A minibinder for a bacterial polymerase beta nucleotidyltransferase domain

A phenylalanine on one of the target's helices lay at the heart of this site, surrounded by side chains from two helices of the starting binder. The target was a bacterial polymerase beta nucleotidyltransferase domain-containing protein, and the binder had 77 residues. All structures and outcomes described here were computed, not measured.

Target sequence: MQKKNKKLRLANNALRSIVDRIREGYFPEKIILFGSLSTGKINASSDIDIMVIKKTTKNPWDRMKDIDCFVDHEFPVDFLVYTPSEIKNRIEDGDVFVKDILEHGKIVYEK

Starting binder sequence: MTEEERRAVERAYIHRLVRIWRKLALSLLERNPDSVEAVLRVLRTSERYVPDNEEAREAFAALEDEIEEEVERRRRQ

In silico complex, binder last:
């Protein structure tokens, strides 16, 4: 029984570590967990999906580069980095992906 | 950072973005099939996030085509 839940345990441990590292090294405004881990429906192909909200003037791929050093490679992780103004603009423009993440995601860190 | 390293970072970002959007699009369409136009609209406006990048335009166009085919496939079933 416990061996069959090993992926969930590894994912939760990785998530905690990643959130702590990002919080302490990147200083974001908010981190939101979405995807299969937030719903608890983990399968063999599941990964950690997080949205990081950070005030920055950097372009998106430089943000990704800045944050990559905090990400644990033992468990698959995908992340998006948006600024607060980008989130606001996407909501106003009817971005259903951002709306879905905000509505159904889990806030795992907030300043 | 070298130019080669910068191009690799940009490419990795594009691939990650496409991977995430694919998962979100398919999940949204499964929960709410009526959201197809809203989903496609987001994919079509990807230029706002990766402006002036031909590889990004091609990747998001391919993703849009993939999602359209999946929507059509589900309608036939």
């Amino acid at each position: 029984m416990q061996k069959k839940n090993k992926k969930l345990r590894l994912a939760n441990n990785a998530l905690r570590s990643i959130v702590d590292r990002i919080r302490e090294g990147y200083f974001p405004e908010k981190i939101i967990l979405f995807g299969s881990l937030s719903t608890g429906k983990i399968n063999a192909s599941s990964d950690i999906d997080i949205m990081v909200i950070k005030k920055t003037t950097k372009n998106p791929w430089d943000r990704m580069k800045d944050i990559d050093c905090f990400v644990d490679h033992e468990f698959p992780v995908d992340f998006l980095v948006y600024t607060p103004s980008e989130i606001k603009n996407r909501i106003e423009d009817g971005d259903v992906f951002v709306k879905d993440i905000l509505e159904h995601g889990k806030i795992v860190y907030e300043k | 950072m070298t130019e080669e390293e910068r191009r690799a970072v940009e490419r990795a970002y594009i691939h990650r973005l496409v991977r995430i959007w694919r998962k979100l699009a398919l999940s949204l369409l499964e929960r709410n099939p009526d959201s197809v136009e809203a989903v496609l609209r987001v994919l079509r406006t990807s230029e706002r996030y990766v402006p002036d990048n031909e590889e990004a335009r091609e990747a998001f166009a391919a993703l849009e085509d993939e999602i359209e085919e999946e929507v059509e496939r589900r309608r036939r079933q």

That phenylalanine was F97. The binder's first helix also crossed the target's acidic D47, D49 and D78 and reached its W61. Each mutant was built on, and compared with, the best design so far. Mutated positions always belong to the binder.

1. W21Y changed a first-helix tryptophan resting on target F97, and E55Y a third-helix glutamate with no lasting target contact. The modelled mutant seemed a stronger binder, and both mutations were kept. Y21 still met F97 and added a hydrogen bond to target Y82, while Y55 stayed clear of the interface. The new hydroxyl is the likelier explanation, though it was not tested alone.

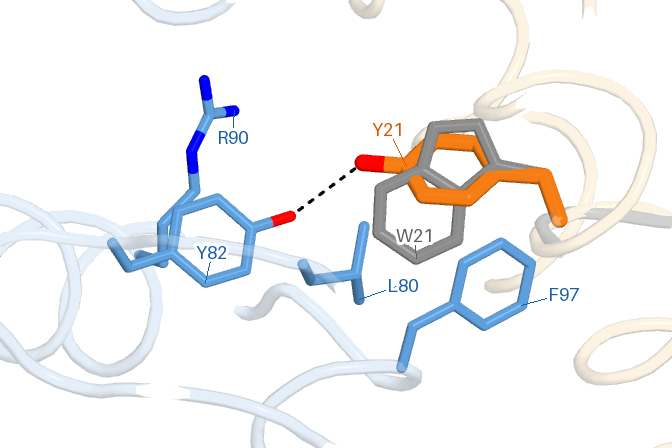
W21Y near target Y82 and F97, with the old side chain gray, the new one orange and target residues blue. Dashes in these pictures mark polar contacts in a single prediction; a bond that most other predictions lack is treated as absent in the text.

2. R16Q, L28I and V42T came next. R16 had touched target M64 and F79 and paired with D68; L28 lay against target V96, F97 and D100; second-helix V42 met target D95 and F97. The mutant was predicted to enhance affinity, and all three were carried forward. I28 kept leucine's partners, while Q16 and T42 hydrogen-bonded to the backbone of target F79 and V96, respectively. Satisfying those backbone groups may have outweighed the lost salt bridge.

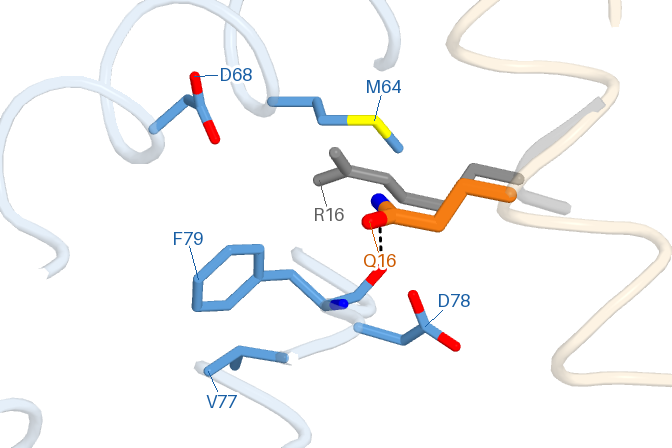
R16Q beside target M64, D68, D78 and F79.

3. E30L altered a residue off the interface, and R31I an arginine that paired with target D100 and leaned on H104. The resulting binder was expected to grip about as firmly and was not adopted. Neither new residue held a target contact, so this salt bridge at the site's edge appeared dispensable.

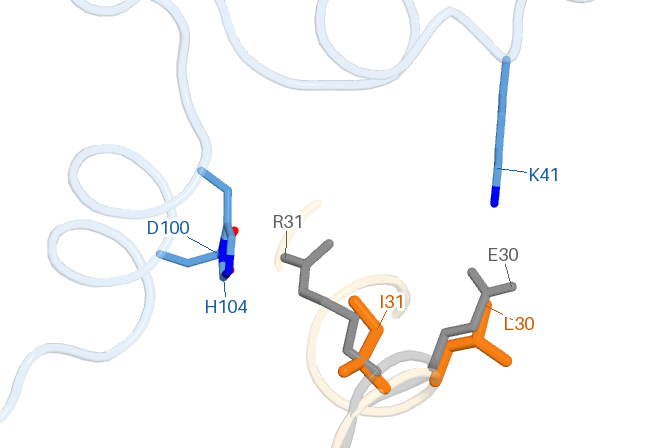
R31I and E30L near target D100 and H104.

4. A38Y and V39I enlarged second-helix residues that grazed target V96 and rested on F97, respectively. Predicted affinity turned out essentially unchanged, and neither was kept. Y38 settled against V96 and I39 stayed on F97, so the extra nonpolar bulk apparently fitted without adding much.

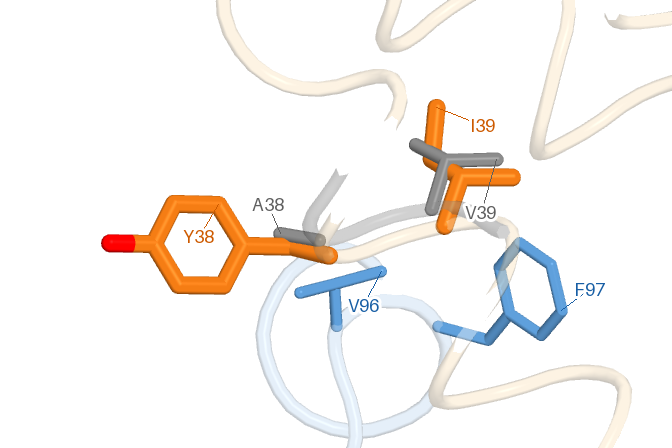
V39I and A38Y beside target V96 and F97.

5. Y13K, R19D and K23M all fell on the first helix. Y13 had covered target P60, W61 and M64; R19 paired with target D78, and K23 with D47, D49 and D78. In the model, this variant looked a weaker binder. K13 kept W61 and found target D68, D19 lost contact, and M23 lay against target F34, G35 and D49. Both losing the ring and removing positive charge opposite the aspartates could have hurt.

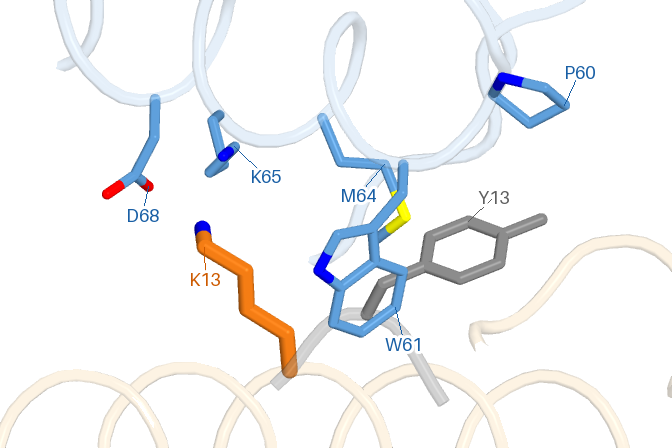
Y13K among target P60, W61, M64 and D68.

6. Y13I again replaced the ring over target P60, W61 and M64. With it came L24F, against target F34, F97 and I101, and P51V, in a loop touching W61. The mutant was predicted to reduce affinity sharply. I13 lost P60, F24 additionally reached target D100, and V51 stayed on W61. Crowding at 24 or a loosened loop may have compounded the loss at 13.

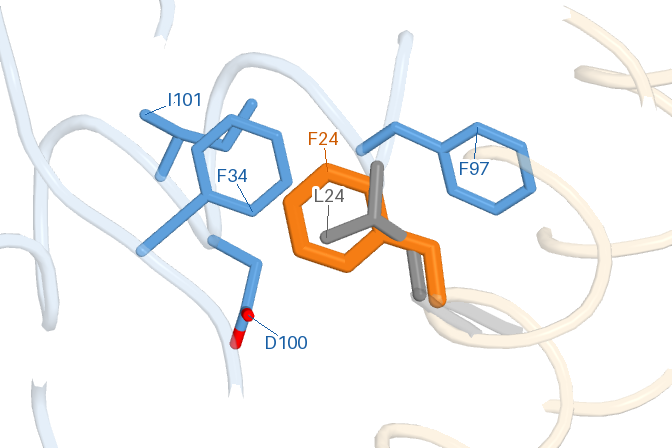
L24F among target F34, F97, D100 and I101.

7. Q16R and T42V restored the original residues where side chains had bonded to the target backbone, and P51A changed the proline on target W61. These yielded a binder computed to hold less firmly. R16 paired with target D78 and A51 still touched W61, but both backbone hydrogen bonds vanished. That supported their value, although P51A could share the blame.

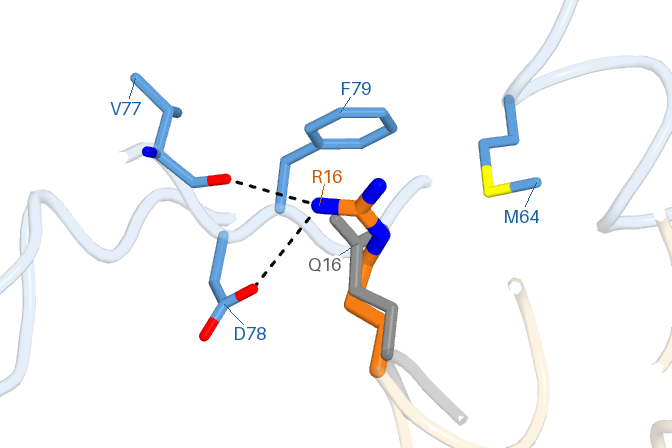
Q16R beside target M64, D78 and F79.

8. V39D and L43K put charges in place of two second-helix residues resting on target F97. Modelled affinity came out far lower. D39 touched target V96 instead, K43 held no target contact, and binder T42 lost its packing and hydrogen bond. Charged groups give up water reluctantly, which probably disrupted this nonpolar cluster.

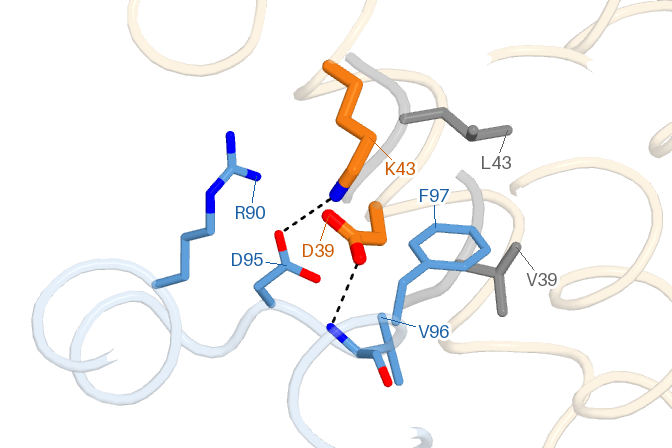
V39D and L43K near target V96 and F97.

9. V39Y and L43I revisited that pair on target F97, alongside V50M in the loop brushing target W61. The modelled variant appeared a much weaker binder. Y39 touched target V96 and F97, I43 remained on F97, and M50 still only brushed W61. The contacts did not explain the drop; tyrosine may have been too bulky for position 39.

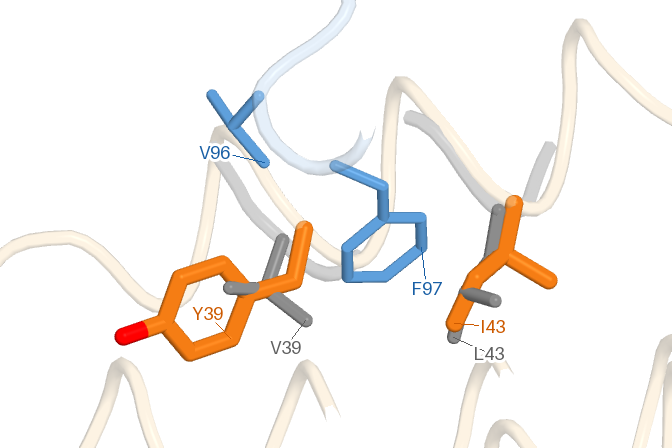
V39Y and L43I beside target V96 and F97.

10. Y13Q changed the tyrosine on target P60, W61 and M64, while A25S and I28V changed two neighbours of target F97. Together they were predicted to lower affinity. Q13 hydrogen-bonded to W61 but lost P60; S25 stayed on F97, whereas the shorter V28 no longer reached it. A new hydrogen bond apparently could not repay the lost packing.

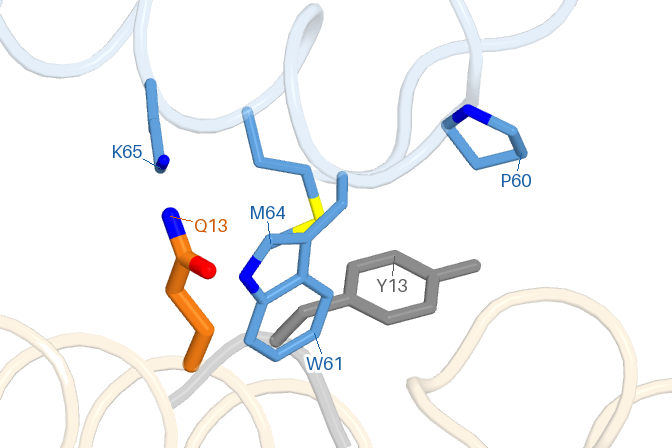
Y13Q among target P60, W61 and M64.

11. Y13N shortened the residue over target P60, W61 and M64, and A25I enlarged the alanine facing target F97. The resulting grip was expected to be looser. N13 missed P60, and although I25 touched F97, binder V39 lost that contact and Y21 its bond to target Y82. Isoleucine may have displaced its neighbours.

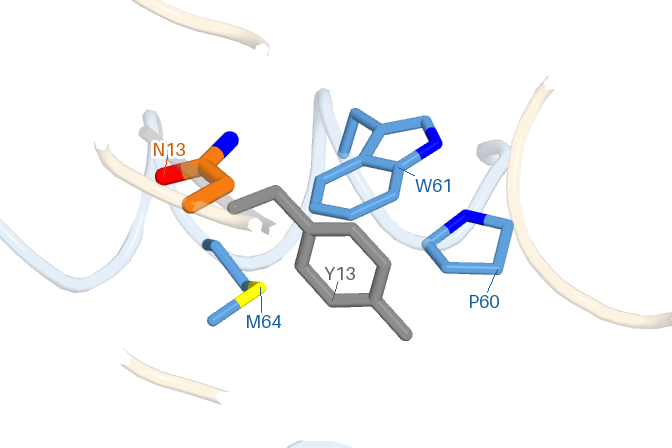
Y13N among target P60, W61 and M64.

12. Y13D and R19W replaced the ring on target P60, W61 and M64 and the arginine paired with target D78. Computed affinity fell. D13 retained only W61, W19 merely grazed target D47 and D78, and binder V9 and E10 left W61. A small carboxylate was probably a poor cover for this nonpolar patch.

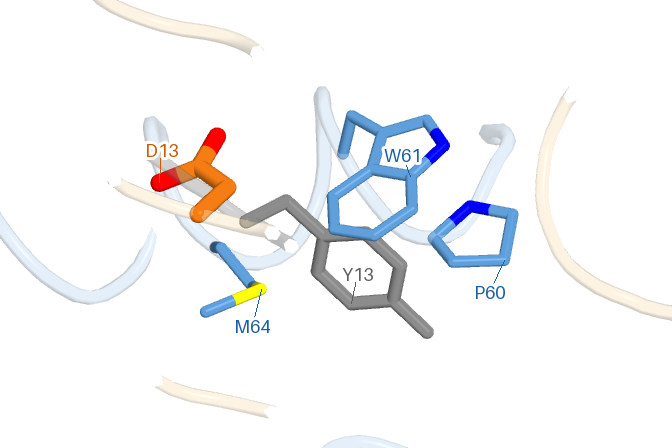
Y13D among target P60, W61 and M64.

13. Y13V was paired with I28T, altering the residues on target P60, W61 and M64 and on V96, F97 and D100, respectively. The modelled complex suggested weaker binding. V13 lost P60, and T28 traded its packing for a hydrogen bond to D100. Both patches probably ended up less well covered.

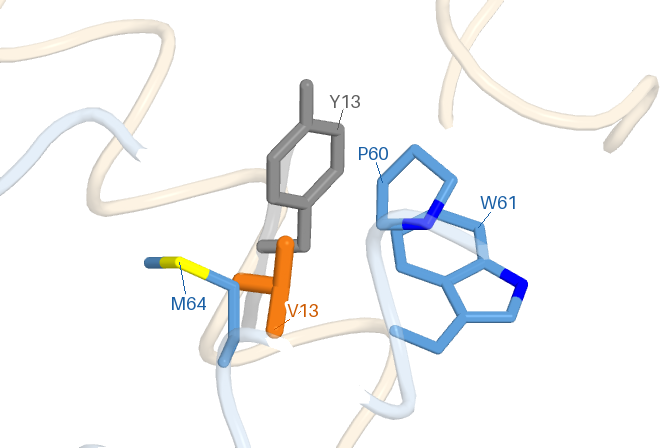
Y13V among target P60, W61 and M64.

14. R19N and K23H changed the basic residues facing target D47, D49 and D78, and P51I the proline on target W61. The mutant was predicted to lose affinity. I51 kept W61, but neither N19 nor H23 engaged the target steadily. Shorter, largely neutral side chains seemed unable to replace the salt bridges.

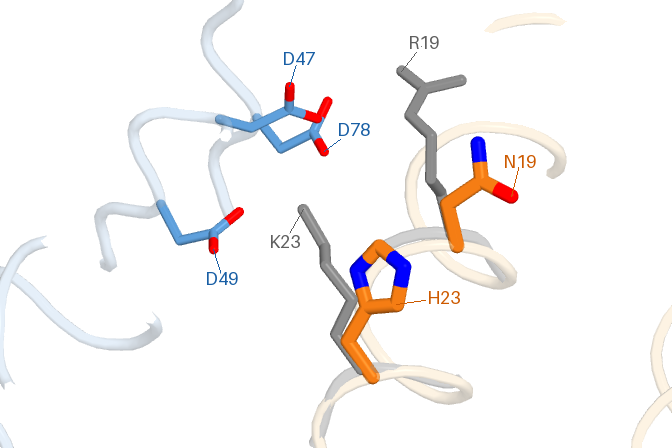
K23H and R19N opposite target D47, D49 and D78.

15. E10D shortened a first-helix glutamate lying on target W61, and Y13V again removed the ring over P60, W61 and M64. They gave a binder with a weaker predicted hold. D10 left W61 to pair with target K65, and V13 missed P60. Every replacement for Y13 had lost P60 and accompanied a setback, which implicated the tyrosine even though it was never mutated alone.

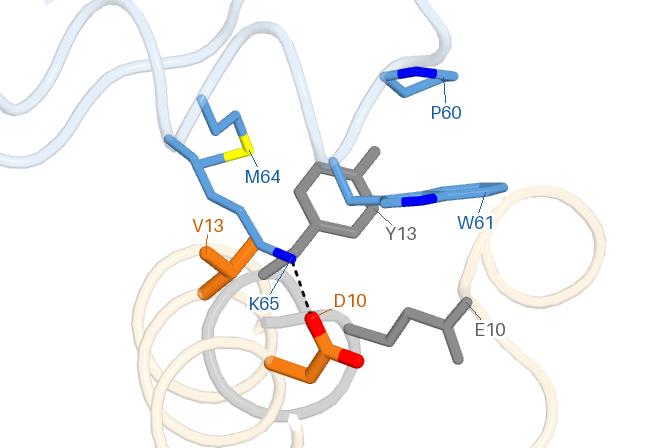
Y13V and E10D near target P60, W61, M64 and K65.

16. Q16L, I20V and A25G altered the glutamine bonded to the backbone of target F79, the isoleucine on target F34, D78, F79 and L80, and the alanine on target F97. Predicted affinity stayed about level, and the mutant was set aside. L16 lay against target M64, D78 and F79, V20 lost F79, and G25 scarcely reached F97. Leucine's packing may have offset the losses, so the hydrogen bond at 16 did not look essential.

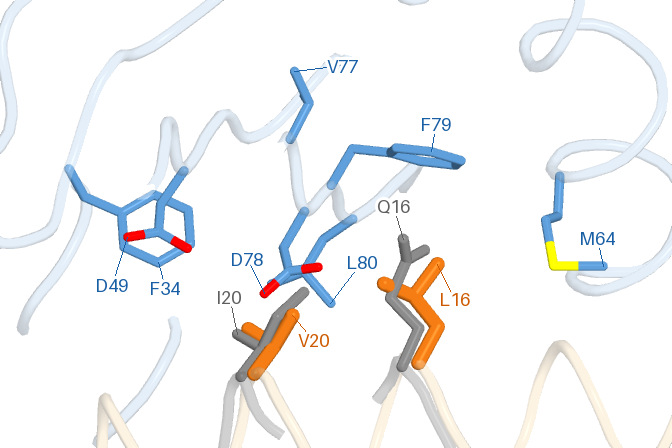
I20V and Q16L beside target F34, M64, D78, F79 and L80.

17. R31Y replaced the arginine on target D100 and H104, and L43I the leucine on target F97. As modelled, the variant seemed no different as a binder and was not kept. Y31 made no steady contact, while I43 stayed on F97. This tolerance pointed to V39Y or V50M as the trouble in mutant 9.

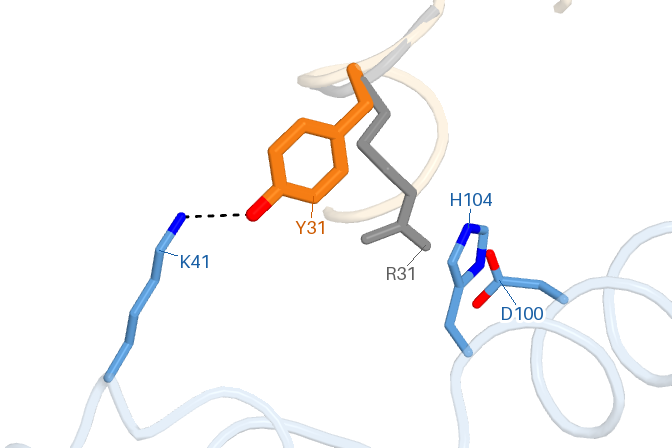
R31Y near target D100 and H104.

18. R19H changed the arginine paired with target D78, and T42S the threonine that touched target D95 and F97 and bonded to the V96 backbone. The mutant was predicted to preserve affinity, leaving the best design so far in place. H19 hydrogen-bonded to target D47 and D78, and S42 kept the backbone bond but lost D95. The hydroxyl at 42 thus seemed to matter more than the methyl.

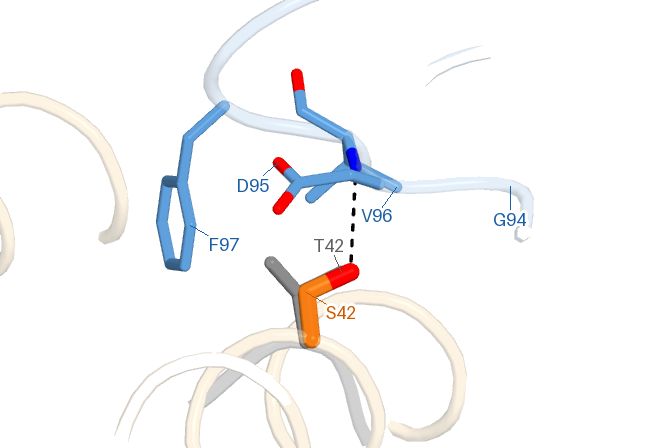
T42S beside target D95, V96 and F97.

The best design overall was mutant 2, carrying R16Q, W21Y, L28I, V42T and E55Y. It was predicted to bind far better than the starting design, with a confidently modelled interface.

Final binder sequence: MTEEERRAVERAYIHQLVRIYRKLALSILERNPDSVEAVLRTLRTSERYVPDNEYAREAFAALEDEIEEEVERRRRQ

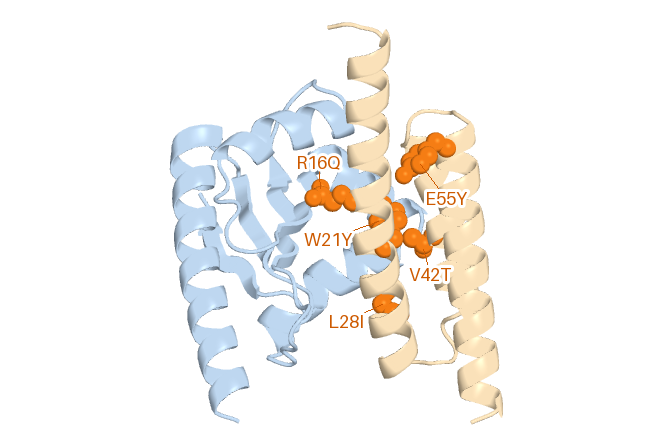
The final complex, with the target pale blue, the binder pale orange and side chains that differ from the start as orange spheres.

The predictions favored a binder that surrounded target F97 with moderately sized nonpolar side chains at 24, 28, 39 and 43 and a small one at 25. They favored tyrosine at 13 over target P60, W61 and M64, tyrosine at 21 reaching target Y82, and a small hydroxyl-bearing residue at 42 for the target V96 backbone. Opposite the target's aspartates, lysine at 23 and arginine or histidine at 19 fared best. Position 16 accepted glutamine or leucine, and 31 was permissive. Although mutations were always tested in groups, the predictions argued against charges at 39 and 43, aromatic bulk at 24 or 39, shrinking 28, and giving up Y13 or K23.